Scientist: An aspartate in a loop of the target, a DUF2190 family protein from Gammaproteobacteria, touches four residues of the starting antibody Fv. Here are the sequences.

Target: MRIADGNKIDLTAPIGGFIKDVPAKYGSLIVVPNYSAKEGQVVSCTYRGLFDGPIKAGDSPTFTGEDAYFHDGEFTKTLPVGDGAVTVPVGVFIDNGVLLMGFSVSG

Starting design: VH: QVQLQESGPGLVAPSQSLSITCTVSGFSLTSSKINWVRQPPGKGLEWLGMISYFGNTYYNSALKSRLSISKDNSKSQVFLKMNSLHTDDTARYYCARESPKDPGYWGQGTTVTVSS VL: DIVLTQSPASLSASVGETVTITCRASGNIDTDIAWYQQKQGKSPQLLVYYAGFLADGVPSRFSGSGSGTQYSLKINSLQPDDFGSYYCQHLDPPRTFGGGTKLEIK

Co-folded model of the target and the binder:
């Protein structure tokens, strides 16, 4: 039985809350909250679609479909390194944004 | 430390164009949005527009046809251009930083007077 | 575009008092609102964003609240440094400011 439409999911805001339009890692998923919410509040989040979000300093994506990664709250074309780094793409840089594809990013 | 500094022409004649440069330091333009706001003497604040992380721009609906915002990430500069100036465009013009979970940092502003 | 009606336009109060400034939106804005303080001759400063989130470095005697079309900024135990102008702003582009509230010492 389908529970929800395919691009959005209602989530309980974690410690620190959600800020509208600020991408966040929620478990194995990158989500973009549709509203700001304090911890414990339920909020609609989008996990697929084309988004405008912060880019790691020094990156210069060309928006040609190159792999996009998410690290420390920022998108990057550079494979992240270090403990807890997510080395699976979250989507692609295309059409002057990041196309989030709803991938599991924990492996 | 975060700093924003507006640099503009001071005095401009009506019907001409205004160009203001916002030079930033202490942060990257790829991780912040920049807003432009003006304040006429003795009056309230008016939002002009913003440029987002990837360079997407948004404008005040009433001023949209006269405004252009662009940036150069490598030079840490954001540019405001306004065409077809009127005397009621006289104001102090500010650039302001916006980033996730961070307070807005504002420049000191630059005064532009539109007069013949 | 969303129109913000800010009230009162001016307010006189004494140090130590509690004041509340309101901002009414012409349509539902889903907490997409910020509050700014502007002291005489200075640039505006962010106080509160998304209705109830306090900006870093802002004293806890400032608080924001509201939902739908009705929002408020509350200042507890006014300090001498709190006198100046206050603005609300709708945050979803195209963005709009309220008309401002001048807070003066009584």

Colleague: That is target Asp52, met by heavy-chain residues 52, 53, 54 and 56, numbering sequentially along each chain. Every structure and binding outcome here is predicted, with no affinity measurements behind it.

Scientist: The first trial pairs heavy-chain Thr30Ile with light-chain Asp30His. What changes?

Colleague: Thr30 packs against target Ile55 and hydrogen-bonds to its backbone; Asp30 rests on target Tyr35. Predicted affinity rises, and this becomes the working design. Both replacements keep their partners, though Ile30 loses the hydrogen bonds. Better nonpolar or ring packing could explain the gain.

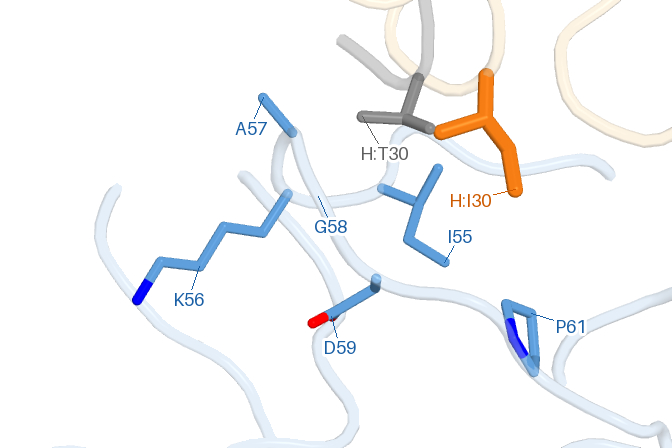
Heavy-chain Thr30Ile near target Ile55, with the old side chain gray, the new one orange and target residues blue. Dashes in these pictures mark polar contacts in a single prediction; the text follows the consensus of the predictions, so the two can differ.

Scientist: And heavy-chain Lys101Arg, in CDR-H3?

Colleague: Lys101 forms salt bridges with target Asp72 and Glu74. Predicted affinity is about the same, so lysine stays. Arginine finds no steady contact, suggesting those bridges contribute little.

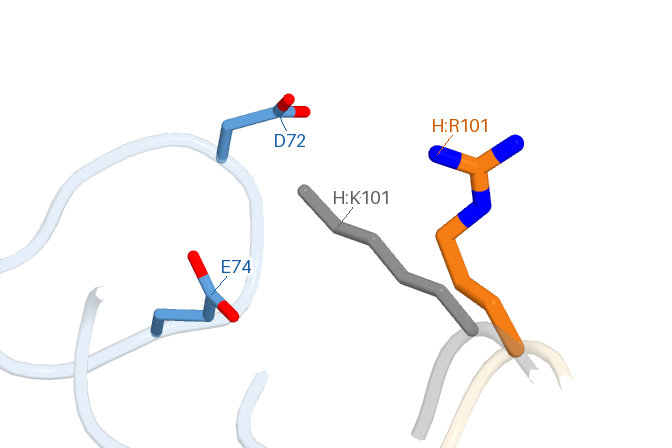
Heavy-chain Lys101Arg with target Asp72 and Glu74.

Scientist: What about heavy-chain Ile30Met with Ser31Arg?

Colleague: These CDR-H1 residues touch target Ile55 and Ala57, respectively. Predicted affinity falls sharply. Met30 still meets Ile55 and Arg31 pairs with target Glu74, but heavy-chain Ser28 leaves Ala57 and Lys101 loses Asp72. The longer side chains may disturb their neighbors.

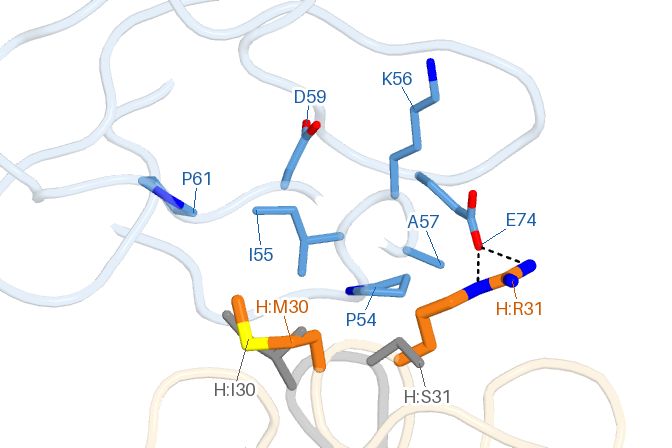
Heavy-chain Ile30Met and Ser31Arg near target Ile55, Ala57 and Glu74.

Scientist: Heavy-chain Ile30Val with Tyr53Phe?

Colleague: Ile30 contacts target Ile55, while Tyr53 lies against target Gly53 and Pro54. The predicted effect is negative. Phenylalanine keeps those contacts and adds Ile55, but valine only grazes Ile55 and Asp59. Valine may be too short, though the missing hydroxyl could also matter.

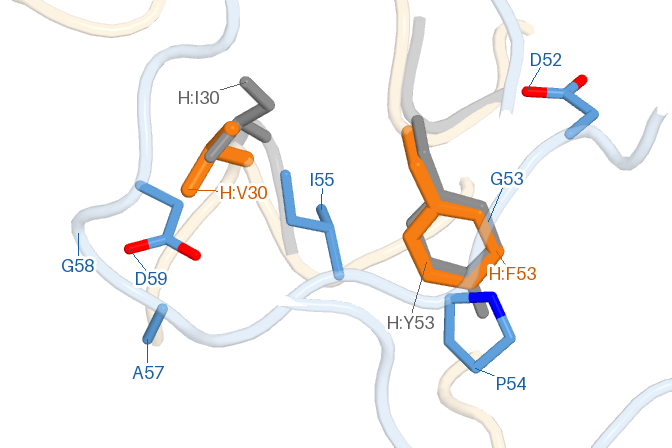
Heavy-chain Tyr53Phe and Ile30Val near target Gly53, Pro54 and Ile55.

Scientist: How do heavy-chain Ser52Arg and Phe54Tyr fare in CDR-H2?

Colleague: Ser52 hydrogen-bonds to target Asp52; Phe54 sits among target residues including Ile55, Phe63, Phe93 and Val98. Predicted affinity is lower. Arginine gains a salt bridge to Asp52, but tyrosine loses Phe63, Phe93 and Val98. A hydroxyl may suit that greasy pocket poorly.

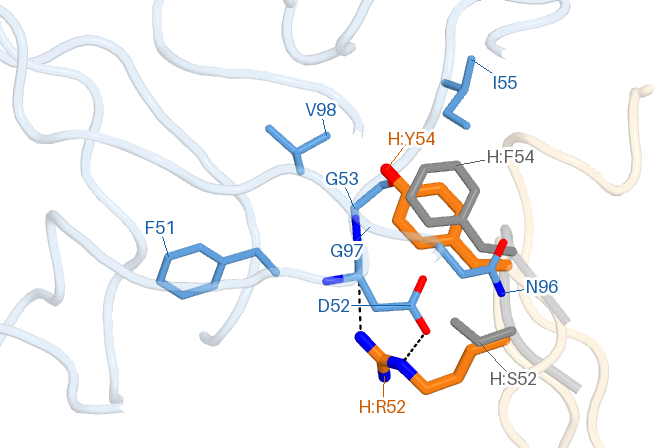
Heavy-chain Phe54Tyr and Ser52Arg near target Asp52, Ile55 and Val98.

Scientist: Take heavy-chain Tyr53Leu with Asn56Phe.

Colleague: Tyr53 covers target Gly53 and Pro54, and Asn56 hydrogen-bonds to target Asp52. Predicted affinity falls steeply, and no reliable binding arrangement emerges. Losing either the flat ring or the hydrogen-bond donor could be responsible.

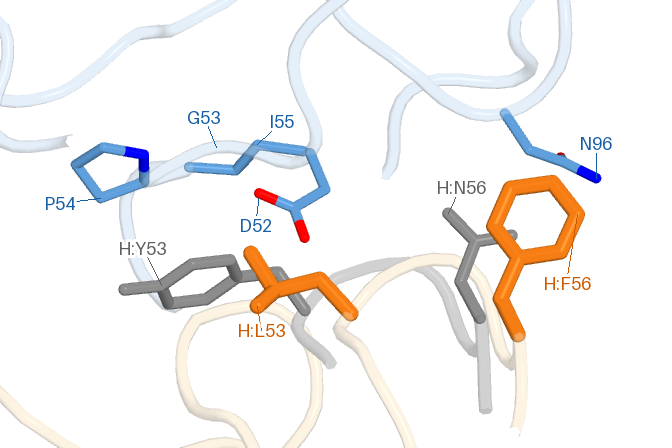
Heavy-chain Tyr53Leu and Asn56Phe with target Asp52, Gly53 and Pro54.

Scientist: And heavy-chain Tyr53Trp with light-chain Asp92Pro?

Colleague: Tyr53 has the same partners, while Asp92 in CDR-L3 forms a salt bridge with target Lys20. The predicted effect is strongly negative, leaving the complex uncertain. Tryptophan may be too bulky, and proline removes a charge and constrains the loop.

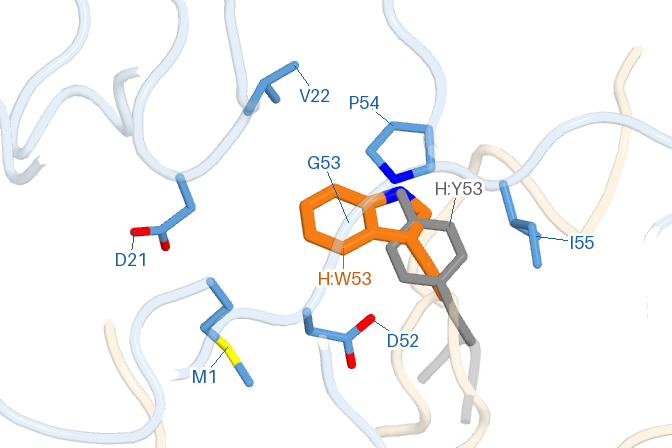
Heavy-chain Tyr53Trp near target Gly53 and Pro54.

Scientist: What happens when heavy-chain Tyr53Leu accompanies light-chain Asp32Gln?

Colleague: Tyr53 rests on the target's glycine-proline pair; Asp32 supplies another salt bridge to target Lys20. Predicted affinity is much lower, again without a trustworthy placement. Leucine is shared with the earlier Tyr53Leu trial, but the lost charge may also count.

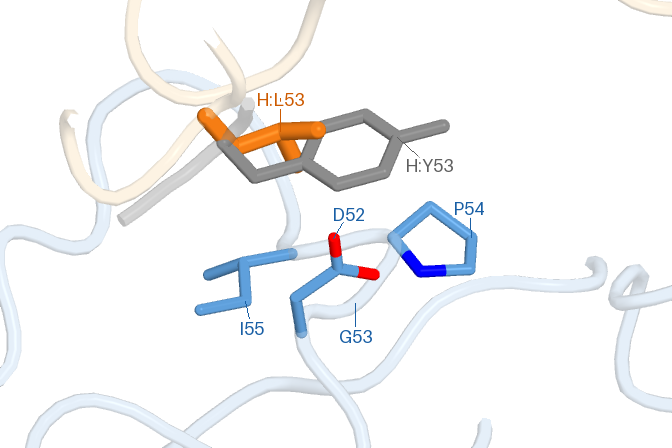
Heavy-chain Tyr53Leu beside target Gly53 and Pro54.

Scientist: Heavy-chain Phe54Leu with light-chain Gly52Asn?

Colleague: Phe54 fills its pocket, while Gly52 in CDR-L2 hardly reaches target Lys38. Predicted affinity is higher, and both substitutions enter the working design. Leucine keeps target Ile55 and Phe63 but gives up Phe93 and Val98. Asn52 packs against Lys38 and gains a hydrogen bond involving the backbone. Either an easier pocket fit or that added contact could help.

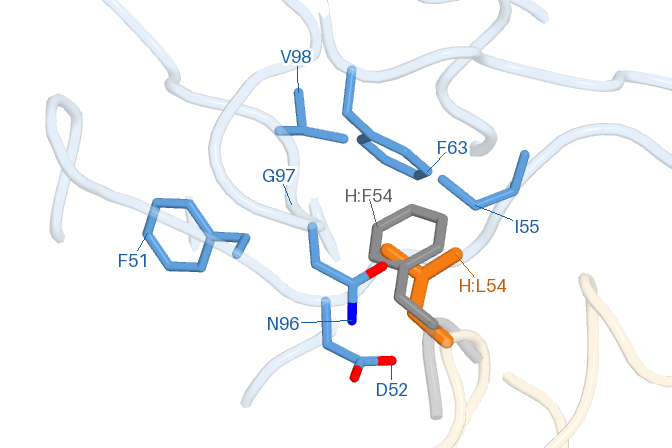
Heavy-chain Phe54Leu among target Ile55, Phe63 and Asn96.

Scientist: What do heavy-chain Gly55Leu and light-chain Phe53Tyr do?

Colleague: Gly55 has no stable partner; Phe53 touches target Ile19, Ala37 and Lys38. Predicted affinity falls. Leu55 merely brushes target Asn96. Tyr53 hydrogen-bonds to Ala37's backbone, but neighboring Asn52 loses its bond to Lys38. That exchange, or lost glycine flexibility, may be costly.

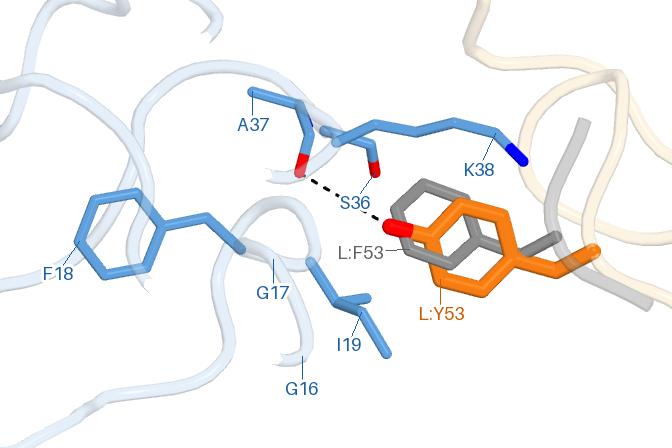
Light-chain Phe53Tyr near target Ile19, Ala37 and Lys38.

Scientist: Consider heavy-chain Ser28Tyr with light-chain Tyr50Trp.

Colleague: Ser28 contacts target Ala57, and Tyr50 lies against target Ile19, Lys20 and Ser36. The predicted effect is severely negative, with no dependable structure for the complex. Both side chains grow, so crowding is plausible at either site.

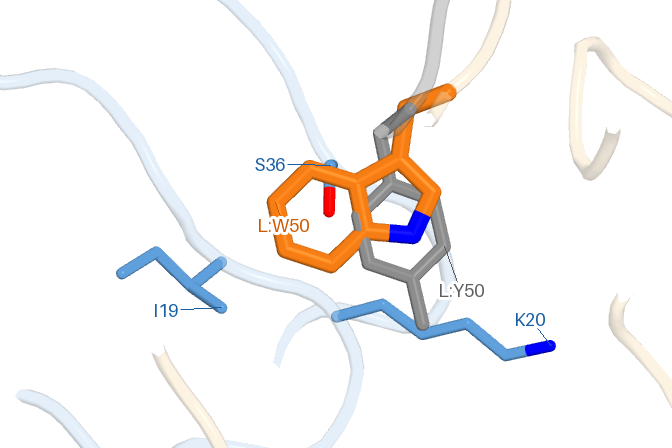
Light-chain Tyr50Trp with target Ile19, Lys20 and Ser36.

Scientist: And heavy-chain Leu54Thr with Gly55Asp?

Colleague: Leu54 occupies the pocket by target Ile55 and Phe63; Gly55 lacks lasting contacts. Predicted affinity is lower. Threonine hydrogen-bonds to target Asn96 but loses Ile55 and Gly97, while Asp55 scarcely touches Asn96. Poorer pocket filling or replacing glycine could explain it.

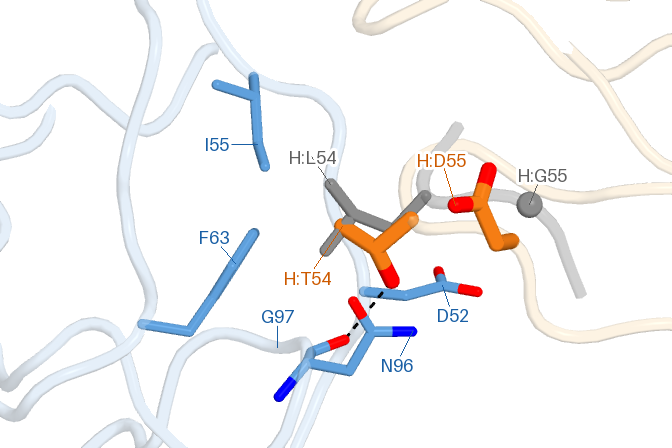
Heavy-chain Leu54Thr and Gly55Asp near target Ile55, Phe63 and Asn96.

Scientist: Heavy-chain Lys101Tyr with light-chain Asn52Gly?

Colleague: Lys101 pairs with target Asp72, and Asn52 holds target Lys38. The predicted effect is negative. Tyrosine packs against target Val22 instead, and glycine nearly loses Lys38. Since losing Lys101's bridges made little difference earlier, removing asparagine seems the likelier cause, though it isn't isolated.

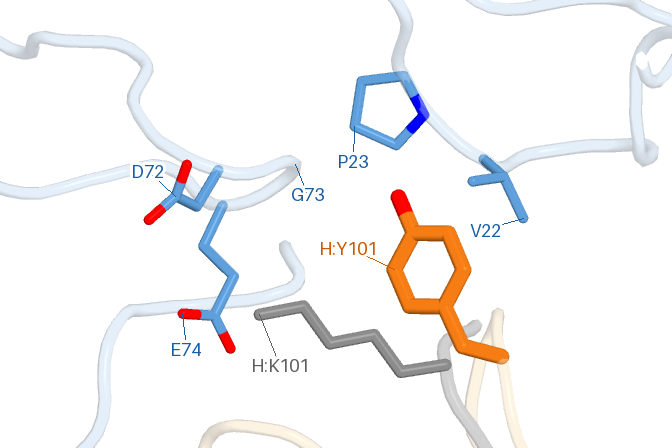
Heavy-chain Lys101Tyr near target Val22 and Asp72.

Scientist: How about heavy-chain Leu54Phe with light-chain Thr31Asp?

Colleague: Leu54 sits in the pocket, and Thr31 just skims target Ser36. Predicted affinity falls. Phenylalanine regains its wider contacts, while Asp31 finds no steady partner. Heavy-chain Ile30 loses its backbone bond to target Ile55, Pro100 leaves target Val22, and light-chain Tyr50 leaves target Lys20. Either substitution might shift the fit.

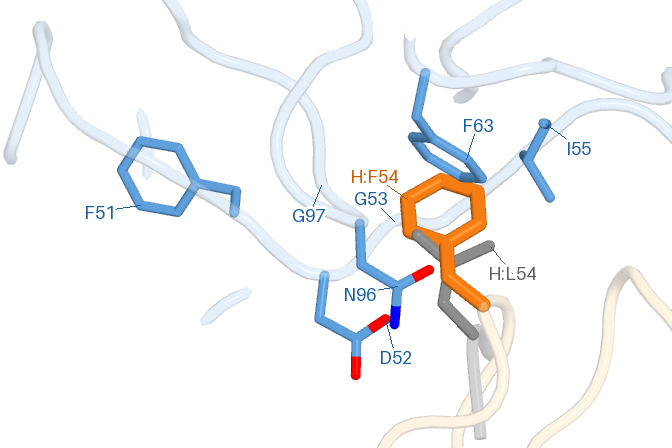
Heavy-chain Leu54Phe among target Asp52, Ile55 and Phe63.

Scientist: What does heavy-chain Tyr53Val do alone?

Colleague: Tyr53 here spans target Asp52, Gly53 and Pro54. Predicted affinity is far lower, and the antibody's placement becomes uncertain. This isolates position 53: a small branched side chain probably cannot replace a flat ring against glycine and proline.

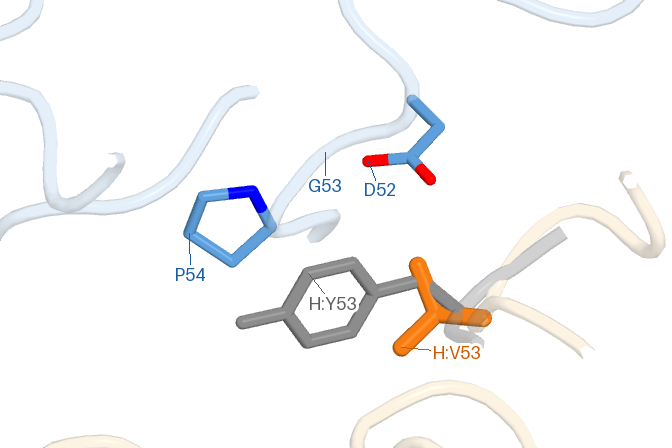
Heavy-chain Tyr53Val with target Asp52, Gly53 and Pro54.

Scientist: And heavy-chain Ser52Lys?

Colleague: Ser52 hydrogen-bonds to target Asp52. The predicted effect is negative. Lysine touches the aspartate without forming a salt bridge, and heavy-chain Asn56 loses its hydrogen bond there too. Together with the arginine trial, this suggests that compact size matters more than opposite charge.

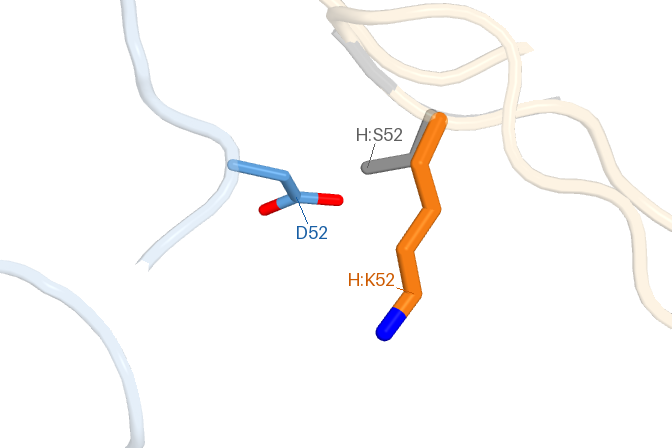
Heavy-chain Ser52Lys beside target Asp52.

Scientist: What about heavy-chain Ile30Leu?

Colleague: Ile30 packs against target Ile55 and shares a backbone hydrogen bond with it. Predicted affinity rises, so leucine joins the working design. It makes the same contacts, which therefore don't explain the gain; its different branching may fit more comfortably.

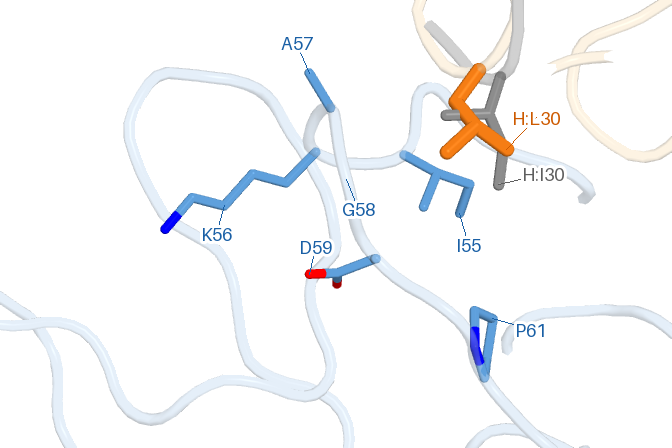
Heavy-chain Ile30Leu near target Ile55 and Ala57.

Scientist: Which design comes out best overall?

Colleague: This one, carrying heavy-chain Thr30Leu and Phe54Leu with light-chain Asp30His and Gly52Asn. Its interface is confidently modelled, and its predicted affinity is far higher than at the start.

Final design: VH: QVQLQESGPGLVAPSQSLSITCTVSGFSLLSSKINWVRQPPGKGLEWLGMISYLGNTYYNSALKSRLSISKDNSKSQVFLKMNSLHTDDTARYYCARESPKDPGYWGQGTTVTVSS VL: DIVLTQSPASLSASVGETVTITCRASGNIHTDIAWYQQKQGKSPQLLVYYANFLADGVPSRFSGSGSGTQYSLKINSLQPDDFGSYYCQHLDPPRTFGGGTKLEIK

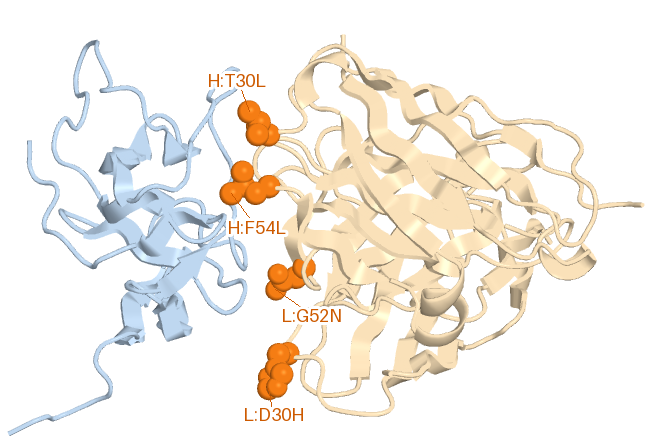
The final complex, with the target pale blue, the binder pale orange and side chains that differ from the start as orange spheres.

Scientist: So what does this target want from a binder?

Colleague: On the heavy chain, the predictions favor tyrosine at 53 over target Gly53 and Pro54, leucine at 30 against target Ile55, and compact hydrogen-bonding Ser52 and Asn56 around target Asp52. Position 54 suits a nonpolar side chain by target Phe63, with leucine in the best design.

On the light chain, they favor keeping Asp32 and Asp92 around target Lys20, Tyr50 and Phe53 against target Ile19, His30 on target Tyr35, and Asn52 at target Lys38, although these preferences all come from paired substitutions.

The predictions argue against aliphatic residues at heavy-chain 53 and long cations at heavy-chain 52 and, less certainly, against polar residues at heavy-chain 54 or replacing heavy-chain Gly55.